# Side-chain swaps in a minibinder against a rubrerythrin domain

The target was a rubrerythrin diiron-binding domain-containing protein from unclassified Elusimicrobiota.

Target sequence: MNKADLAQVKEYFKLLSAVETAVGSFYEVCAAYWPEEEVWPALAVEEKRHSETVLAMLACIEAAPENFRLPAPLKGVKALTLFIEGIETNKIKVRSSAYRKLNALAVSADIEKSLIESGYEKLVETADKEYRMALEGILQDNERHEASLSGRLATLKIIK

Starting binder sequence: MSEEVKRKLRSLTSMLDKSEENEELSDRVLKIGFGTLAFLREYADDEDYEKIQKKFFKFFKRVF

Folding the sequences together gives this model.
Amino acid sequence: MNKADLAQVKEYFKLLSAVETAVGSFYEVCAAYWPEEEVWPALAVEEKRHSETVLAMLACIEAAPENFRLPAPLKGVKALTLFIEGIETNKIKVRSSAYRKLNALAVSADIEKSLIESGYEKLVETADKEYRMALEGILQDNERHEASLSGRLATLKIIK
Amino acid sequence: MSEEVKRKLRSLTSMLDKSEENEELSDRVLKIGFGTLAFLREYADDEDYEKIQKKFFKFFKRVF
Repeated sequence: MNKADLAQVKEYFKLLSAVETAVGSFYEVCAAYWPEEEVWPALAVEEKRHSETVLAMLACIEAAPENFRLPAPLKGVKALTLFIEGIETNKIKVRSSAYRKLNALAVSADIEKSLIESGYEKLVETADKEYRMALEGILQDNERHEASLSGRLATLKIIK
Repeated sequence: MSEEVKRKLRSLTSMLDKSEENEELSDRVLKIGFGTLAFLREYADDEDYEKIQKKFFKFFKRVF
């Protein structure tokens, strides 16, 4: 990976770590507001771990850039920034009592689905085992998080 | 559906439909779209919700 590509990757991965941190902080706010719901504390812990894992994946790239290839320019830096701003808006809505619990659970499920659709697996190409194990862990966790939240929503009857 | 539900459904649909040609609307979906979609999940008809949910996540696949 050349120097220009590495700079692009560094900026993008730092933002991605900040996204994971922001998502975790949203779950912490939900956990505090609805302490009876056990799903949010567990998710908050796991998103903090994901934030650290993304930085560890970046460290793998920085330690041996020749083992990594950027297959396409990383677009979406602005989108990640605005996504973080959107998370902050959702935290304000929880704190101001604008959301019911079912709304916050739905937002949580949709946030996880958006992380799944963000395409973590397409960011760089590598055979580095440490990087690939970390990536697989995040991908599996995101699927599990979305399923857990959707399952909780289904259990808590939604009246229409 | 209430008039509020119809208004929010039309608004989010319009923002999503125009988002490829209008960066300001695309940015707005990223900022406020989750709250609007969560409201519609609770109050919109299932068919309307499923349609707009698909548009919403197709948007994310495109912008990321």

All structures and binding effects here were computed, and none was tested by experiment.

## Design 1: K31R

K31R was predicted to bind more weakly than the parent sequence (the best so far, here the starting binder) and was discarded. In binder helix 2, Lys31 had packed against target Leu82 and formed a salt bridge with Glu85. Arginine kept the charge but only grazed both.

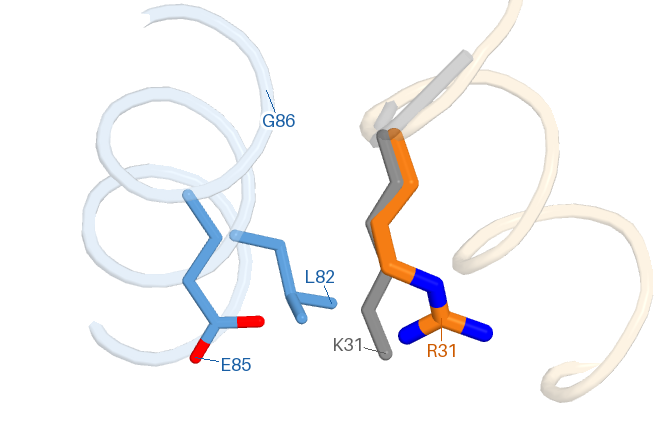
K31R, with the old side chain in gray, the new one in orange, and target Leu82, Glu85 and Gly86 in blue. These views use one predicted model apiece and draw its polar contacts as dashes; the discussion ignores those that don't recur across predictions.

## Design 2: K31R/F60I

K31R/F60I gave a better predicted binder and became the parent sequence. Arg31 now rested against target Leu82. In helix 3, Ile60 kept the phenylalanine's contact with target Ser114 but left Phe83. Because K31R alone had hurt, the benefit probably came from the smaller residue at 60, alone or together with arginine.

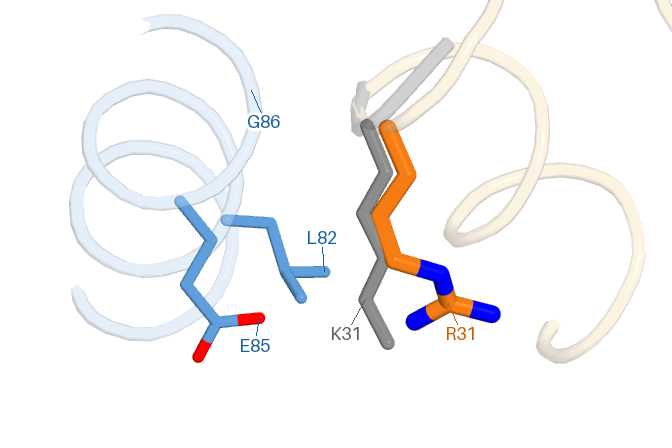
K31R beside target Leu82, Glu85 and Gly86.

## Design 3: A38D/E42D/I60L

With A38D/E42D/I60L, modeled binding was far poorer, and the swaps were dropped. Binder residue 38 shifted from target Asn103 to Val107, putting a charge against a nonpolar side chain. The shorter Asp42 kept its hydrogen bond to target Asn103 but lost salt bridges to Arg100 and Lys160. Either change could have been costly, while Leu60 still met target Ser114.

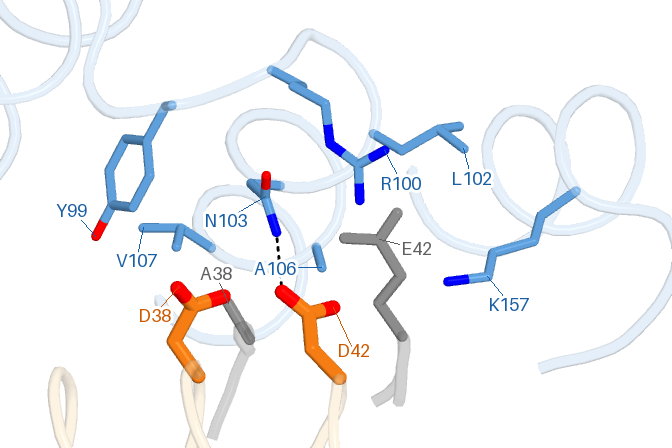
A38D and E42D near target Arg100, Asn103 and Val107.

## Design 4: F64H

F64H greatly loosened the predicted grip and was rejected. The binder's terminal Phe64 had lain against target Ala79, Leu80, Phe83 and Ser118. Histidine lost Phe83, and its polar ring was probably a poor match for this largely nonpolar patch.

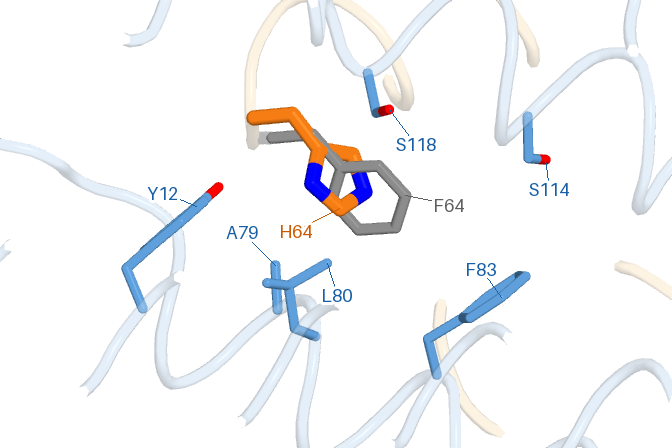
F64H among target Ala79, Leu80, Phe83 and Ser118.

## Design 5: F57D/F64W

The computed effect of F57D/F64W was a large loss of binding, so neither was kept. In helix 3, Asp57 gave up phenylalanine's packing on target Asp110 and Ser114 and sat near the like-charged Glu117. Trp64 retained the earlier contacts, reached target Ser114 and Leu115, and made a backbone hydrogen bond to Tyr12. Broader contact did not rescue the pair.

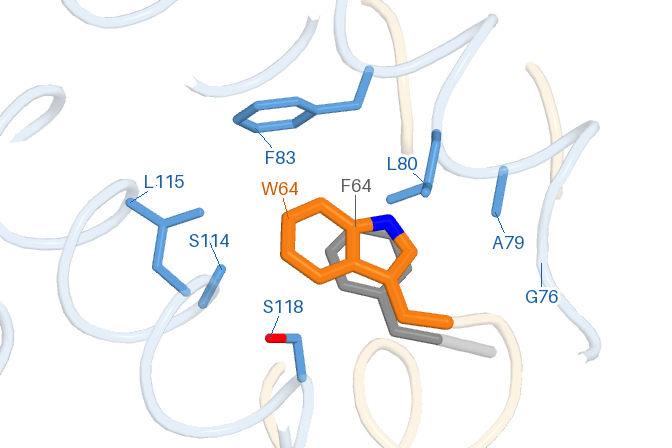
F64W near target Leu80, Phe83, Leu115 and Ser118.

## Design 6: F34I/F39T/F57D

According to the model, F34I/F39T/F57D left recognition about the same, and the parent sequence stood. Binder Ile34 traded target Ser114 for Val107 while holding Phe83, Asp110 and Ile111, and Thr39 made no lasting contact. This time Asp57 formed a salt bridge with target Lys113, perhaps offsetting repulsion from Glu117.

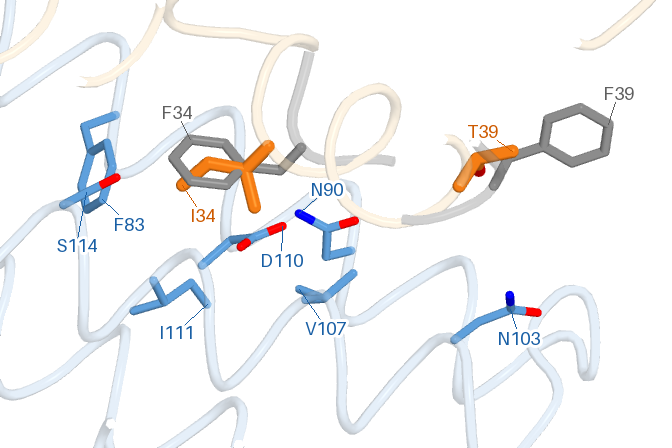
F34I and F39T with target Phe83, Asn103, Val107 and Ile111.

## Design 7: D27Y/Y43R/F64L

On this prediction, D27Y/Y43R/F64L made little difference and was not adopted. Binder Tyr27 replaced a salt bridge to target Lys78 with packing, and Arg43 lost tyrosine's hydrogen bond to target Arg100. Leu64 preserved phenylalanine's contacts and added a backbone hydrogen bond to target Tyr12, suggesting that an aromatic ring was dispensable there.

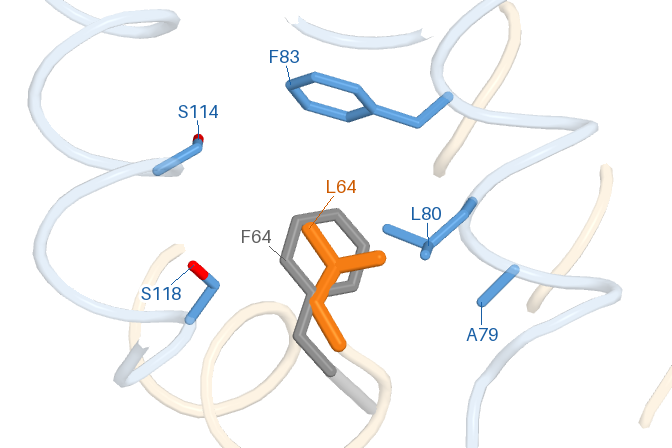
F64L beside target Ala79, Leu80, Phe83 and Ser118.

## Design 8: F34L

F34L was expected to bind better and was carried forward. In helix 2, leucine stayed on target Phe83 and Asp110 but withdrew from Ile111 and Ser114. Meanwhile, binder Gln53 gained a hydrogen bond to target Asp110, Phe57 reached Glu117, and the backbone of Phe64 bonded to Tyr12. The smaller side chain may have let helix 3 settle more favorably.

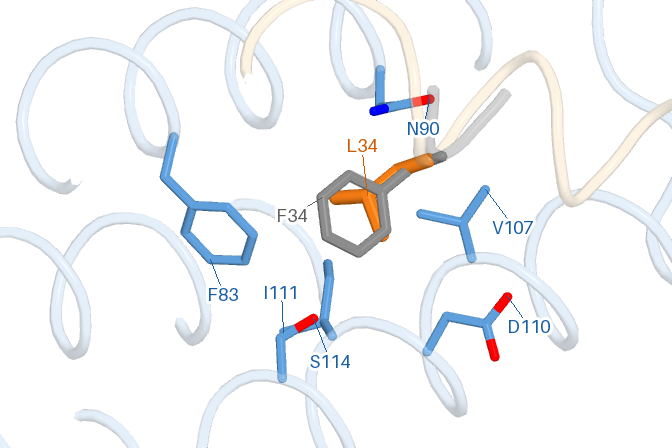
F34L facing target Phe83, Asp110, Ile111 and Ser114.

## Design 9: K6R/A38T/F64M

With K6R/A38T/F64M, predicted binding improved again, and all three entered the parent sequence. Binder Ala38 had only packed on target Asn103. Threonine, bearing both a hydroxyl and a methyl group, hydrogen-bonded to that residue's side chain and backbone and also met Tyr99 and Val107. Flexible Met64 left target Ala79 but held Leu80, Phe83 and Ser118. Position 6, in helix 1, had no stable contact before or after. No swap could be credited individually.

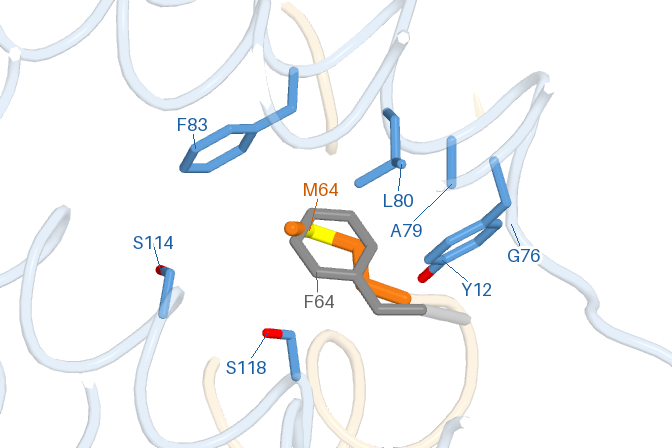
F64M near target Tyr12, Leu80, Phe83 and Ser118.

## Design 10: L30M/M64I

Introducing L30M/M64I sharply weakened the modeled grip, and both were discarded. In helix 2, Met30 added target Phe83 to leucine's contacts with Ala79 and Leu82. Ile64 lost Phe83, possibly because its branched side chain reached less far. Binder Thr38 also lost target Tyr99 and the bond to the Asn103 backbone.

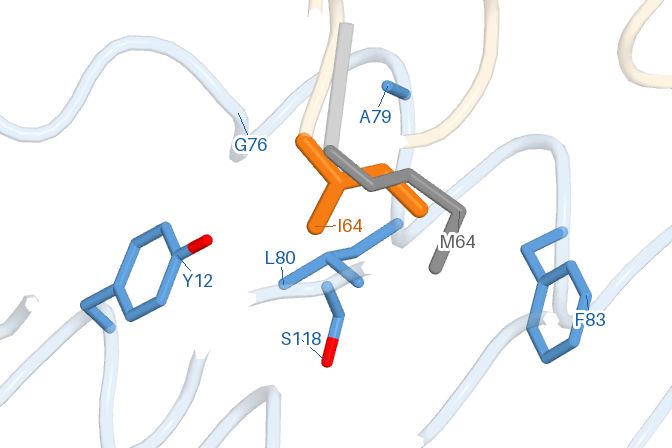
M64I beside target Leu80, Phe83 and Ser118.

## Design 11: D27Y/R31N

The calculated effect of D27Y/R31N was reduced binding, so the parent sequence remained. Binder Tyr27 again packed on target Lys78 without a salt bridge, and binder Glu23 lost its bridge to that lysine too. Asn31 exchanged arginine's packing on target Leu82 and its salt bridge to Glu85, present in the current parent, for a hydrogen bond to the Leu82 backbone. The combined loss of charge pairs probably mattered.

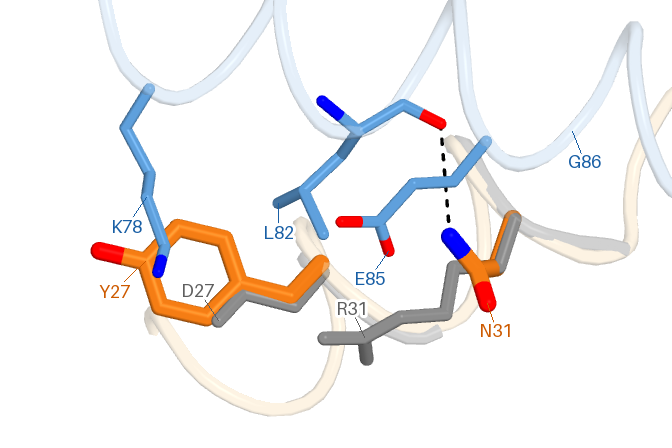
D27Y and R31N near target Lys78, Leu82 and Glu85.

## Design 12: E42F/F57Y

In the model, E42F/F57Y severely impaired recognition and was rejected. Binder Phe42 gave up the salt bridge to target Arg100 and hydrogen bond to Asn103, packing instead on Leu102, Asn103 and Ala106. Tyr57 kept its packing and added hydrogen bonds to target Asp110. Binder Leu34 lost target Ile111, which it had regained, and Thr38 lost part of its hold, hinting at a less favorable overall fit.

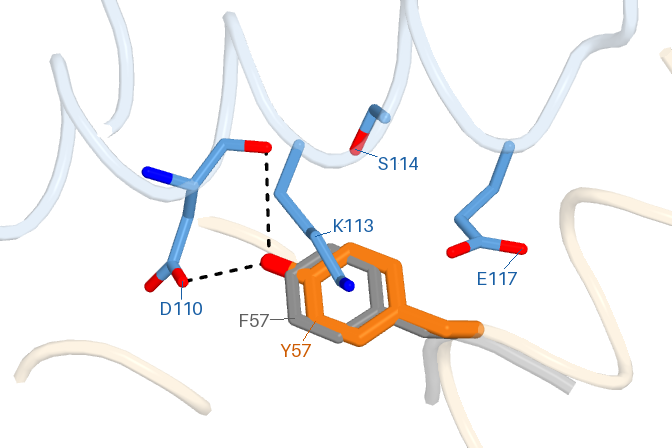
F57Y with target Asp110, Lys113, Ser114 and Glu117.

## Design 13: L34I/R41A/E42L

L34I/R41A/E42L was predicted to make binding much weaker and was dropped. Binder Ile34 added target Val107, and Ala41, replacing a barely engaged arginine, made a backbone hydrogen bond to target Lys157. Leu42 traded glutamate's polar bonds for packing on target Leu102 and Asn103. Hydrogen bonds from binder Thr38 to the target Asn103 backbone and from Gln53 to Asp110 also vanished, and the new packing apparently did not compensate.

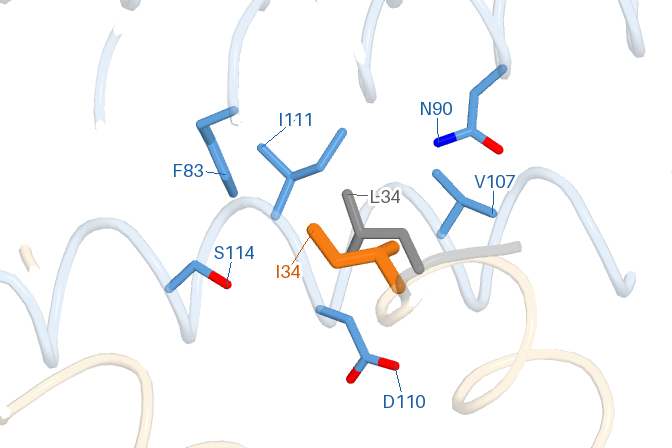
L34I among target Phe83, Val107, Asp110 and Ile111.

## Design 14: L30A/R31S/F56W

L30A/R31S/F56W gave a far poorer predicted binder and was not kept. Binder Ala30 no longer reached target Ala79, and Ser31 lost the Glu85 salt bridge and most contact with Leu82. Trp56, replacing a marginal contact, hydrogen-bonded to target Ser114. Shortening adjacent side chains probably left helix 2 underpacked.

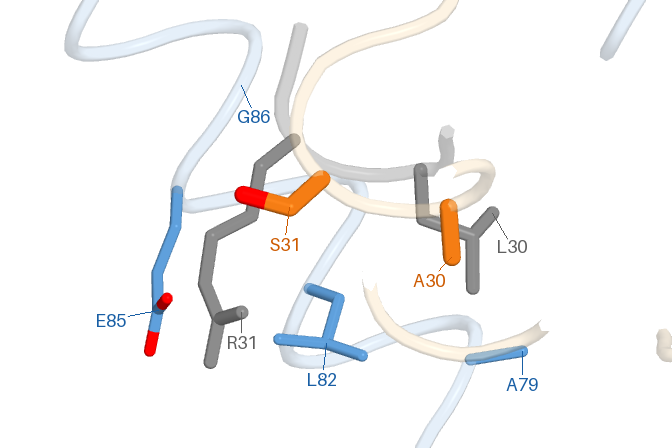
L30A and R31S near target Ala79, Leu82 and Glu85.

## Design 15: E42F/Q53R

With E42F/Q53R, computed binding was comparable, and the parent sequence was retained. Binder Phe42 again replaced polar bonds with packing, while Arg53 turned glutamine's hydrogen bond to target Asp110 into a salt bridge. Either that bridge offset a cost at position 42, or Tyr57 had contributed substantially to the loss in design 12.

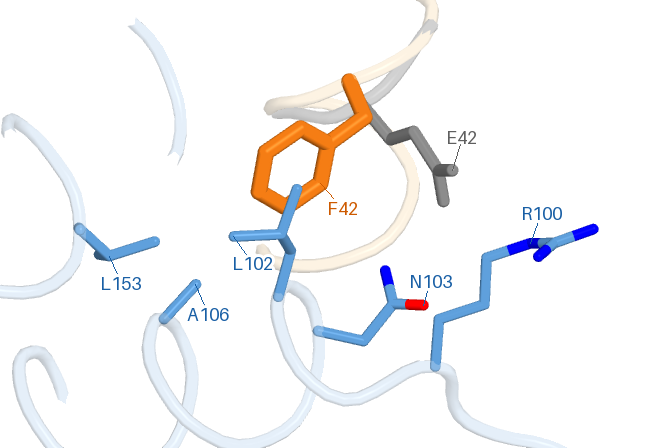
E42F beside target Arg100, Leu102, Asn103 and Ala106.

## Design 16: G35P/D46P

G35P/D46P loosened the predicted grip and was discarded. Binder Pro35 met target Lys93, whereas glycine had only brushed Asn90 and Tyr99, and Pro46 lost a faint contact with target Lys157. Proline lacks the amide hydrogen that helices rely on, so distortion may explain why nearby binder Leu34 and Thr38 lost contacts.

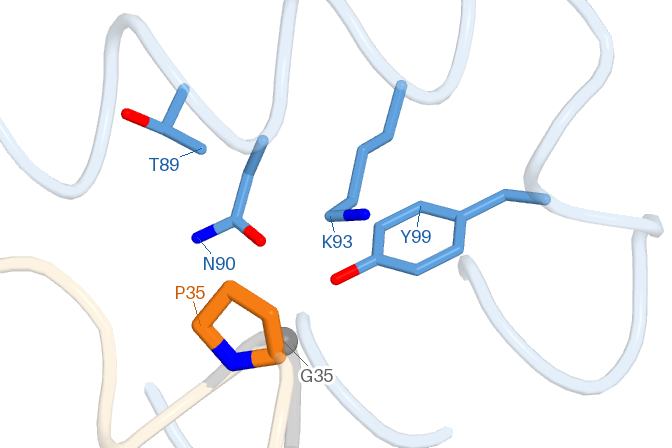
G35P near target Asn90, Lys93 and Tyr99.

## Design 17: L30H/L34Y

The modeled effect of L30H/L34Y was a steep drop in binding, and it was rejected. The binder could not be placed reliably, so the new contacts were unknown. Larger, more polar rings may have fitted poorly where the leucines had covered target Ala79, Leu82, Phe83 and Ile111.

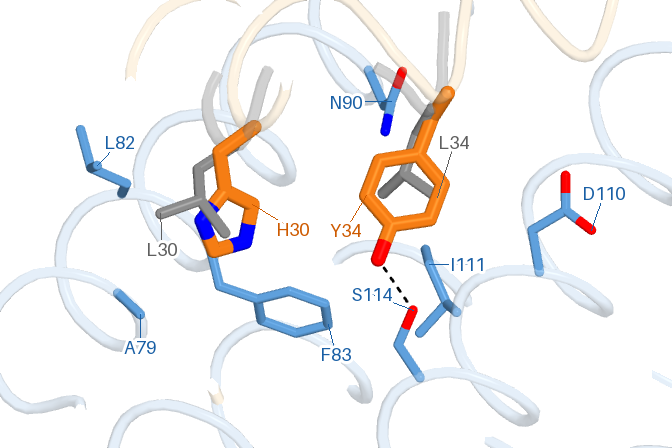
L30H and L34Y with target Ala79, Leu82, Phe83 and Ile111.

## Design 18: L30Y/L37F/I60L

By the model's estimate, L30Y/L37F/I60L greatly impaired recognition, and it too was dropped. No dependable binding arrangement emerged. Binder Leu30 had packed on target Ala79 and Leu82, Leu37 had skimmed Asp110, and Ile60 had met Ser114. Crowding by the new rings was plausible, but no contacts were available to support it.

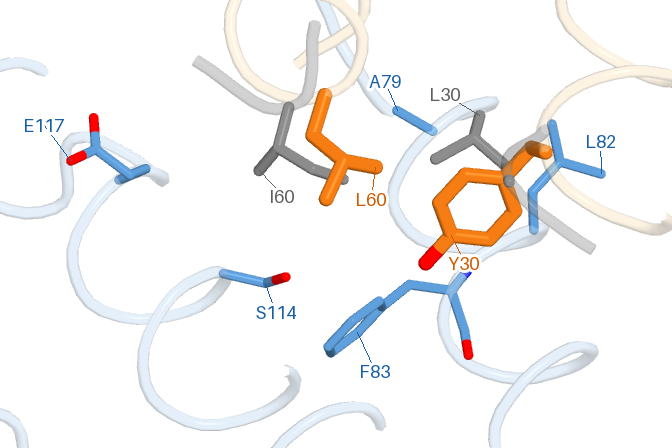
L30Y and I60L near target Ala79, Leu82 and Ser114.

## The final binder and the target's preferences

Design 9 was the best overall, carrying K6R/K31R/F34L/A38T/F60I/F64M. Its interface was modeled with confidence, and its predicted binding far exceeded that of the starting binder.

Final binder sequence: MSEEVRRKLRSLTSMLDKSEENEELSDRVLRIGLGTLTFLREYADDEDYEKIQKKFFKFIKRVM

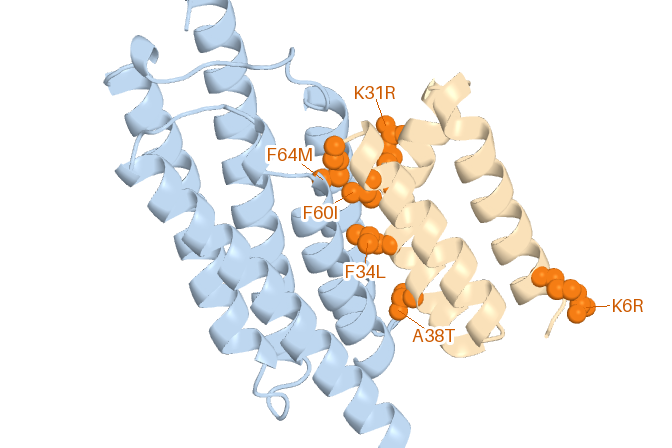
The final complex, with the target in pale blue, the binder in pale orange, and side chains that differ from the start as orange spheres.

The predictions favored moderately sized nonpolar side chains at the center of the interface: binder Leu30 on target Ala79 and Leu82, Leu34 on Phe83 and Ile111, Ile60 on Ser114, and Met64 on Leu80 and Phe83. Binder Phe57 covered the target helix from Asp110 to Glu117, though aspartate was tolerated there in one combination.

Around this core, the favored binder paired Glu23 and Asp27 with target Lys78, Arg31 with Glu85, and Glu42 with Arg100. Small, polar Thr38 suited target Asn103, and Gln53 hydrogen-bonded to Asp110. Glu42 appeared replaceable, at least by phenylalanine alongside Arg53.

The clearest swap to avoid was histidine at binder position 64. Designs that replaced Leu30, shortened residue 31, put leucine at 60 or introduced helical prolines were also predicted to bind worse, although those swaps were only tried in combination. Overall, the predictions favored a snug fit with complementary charges over added bulk.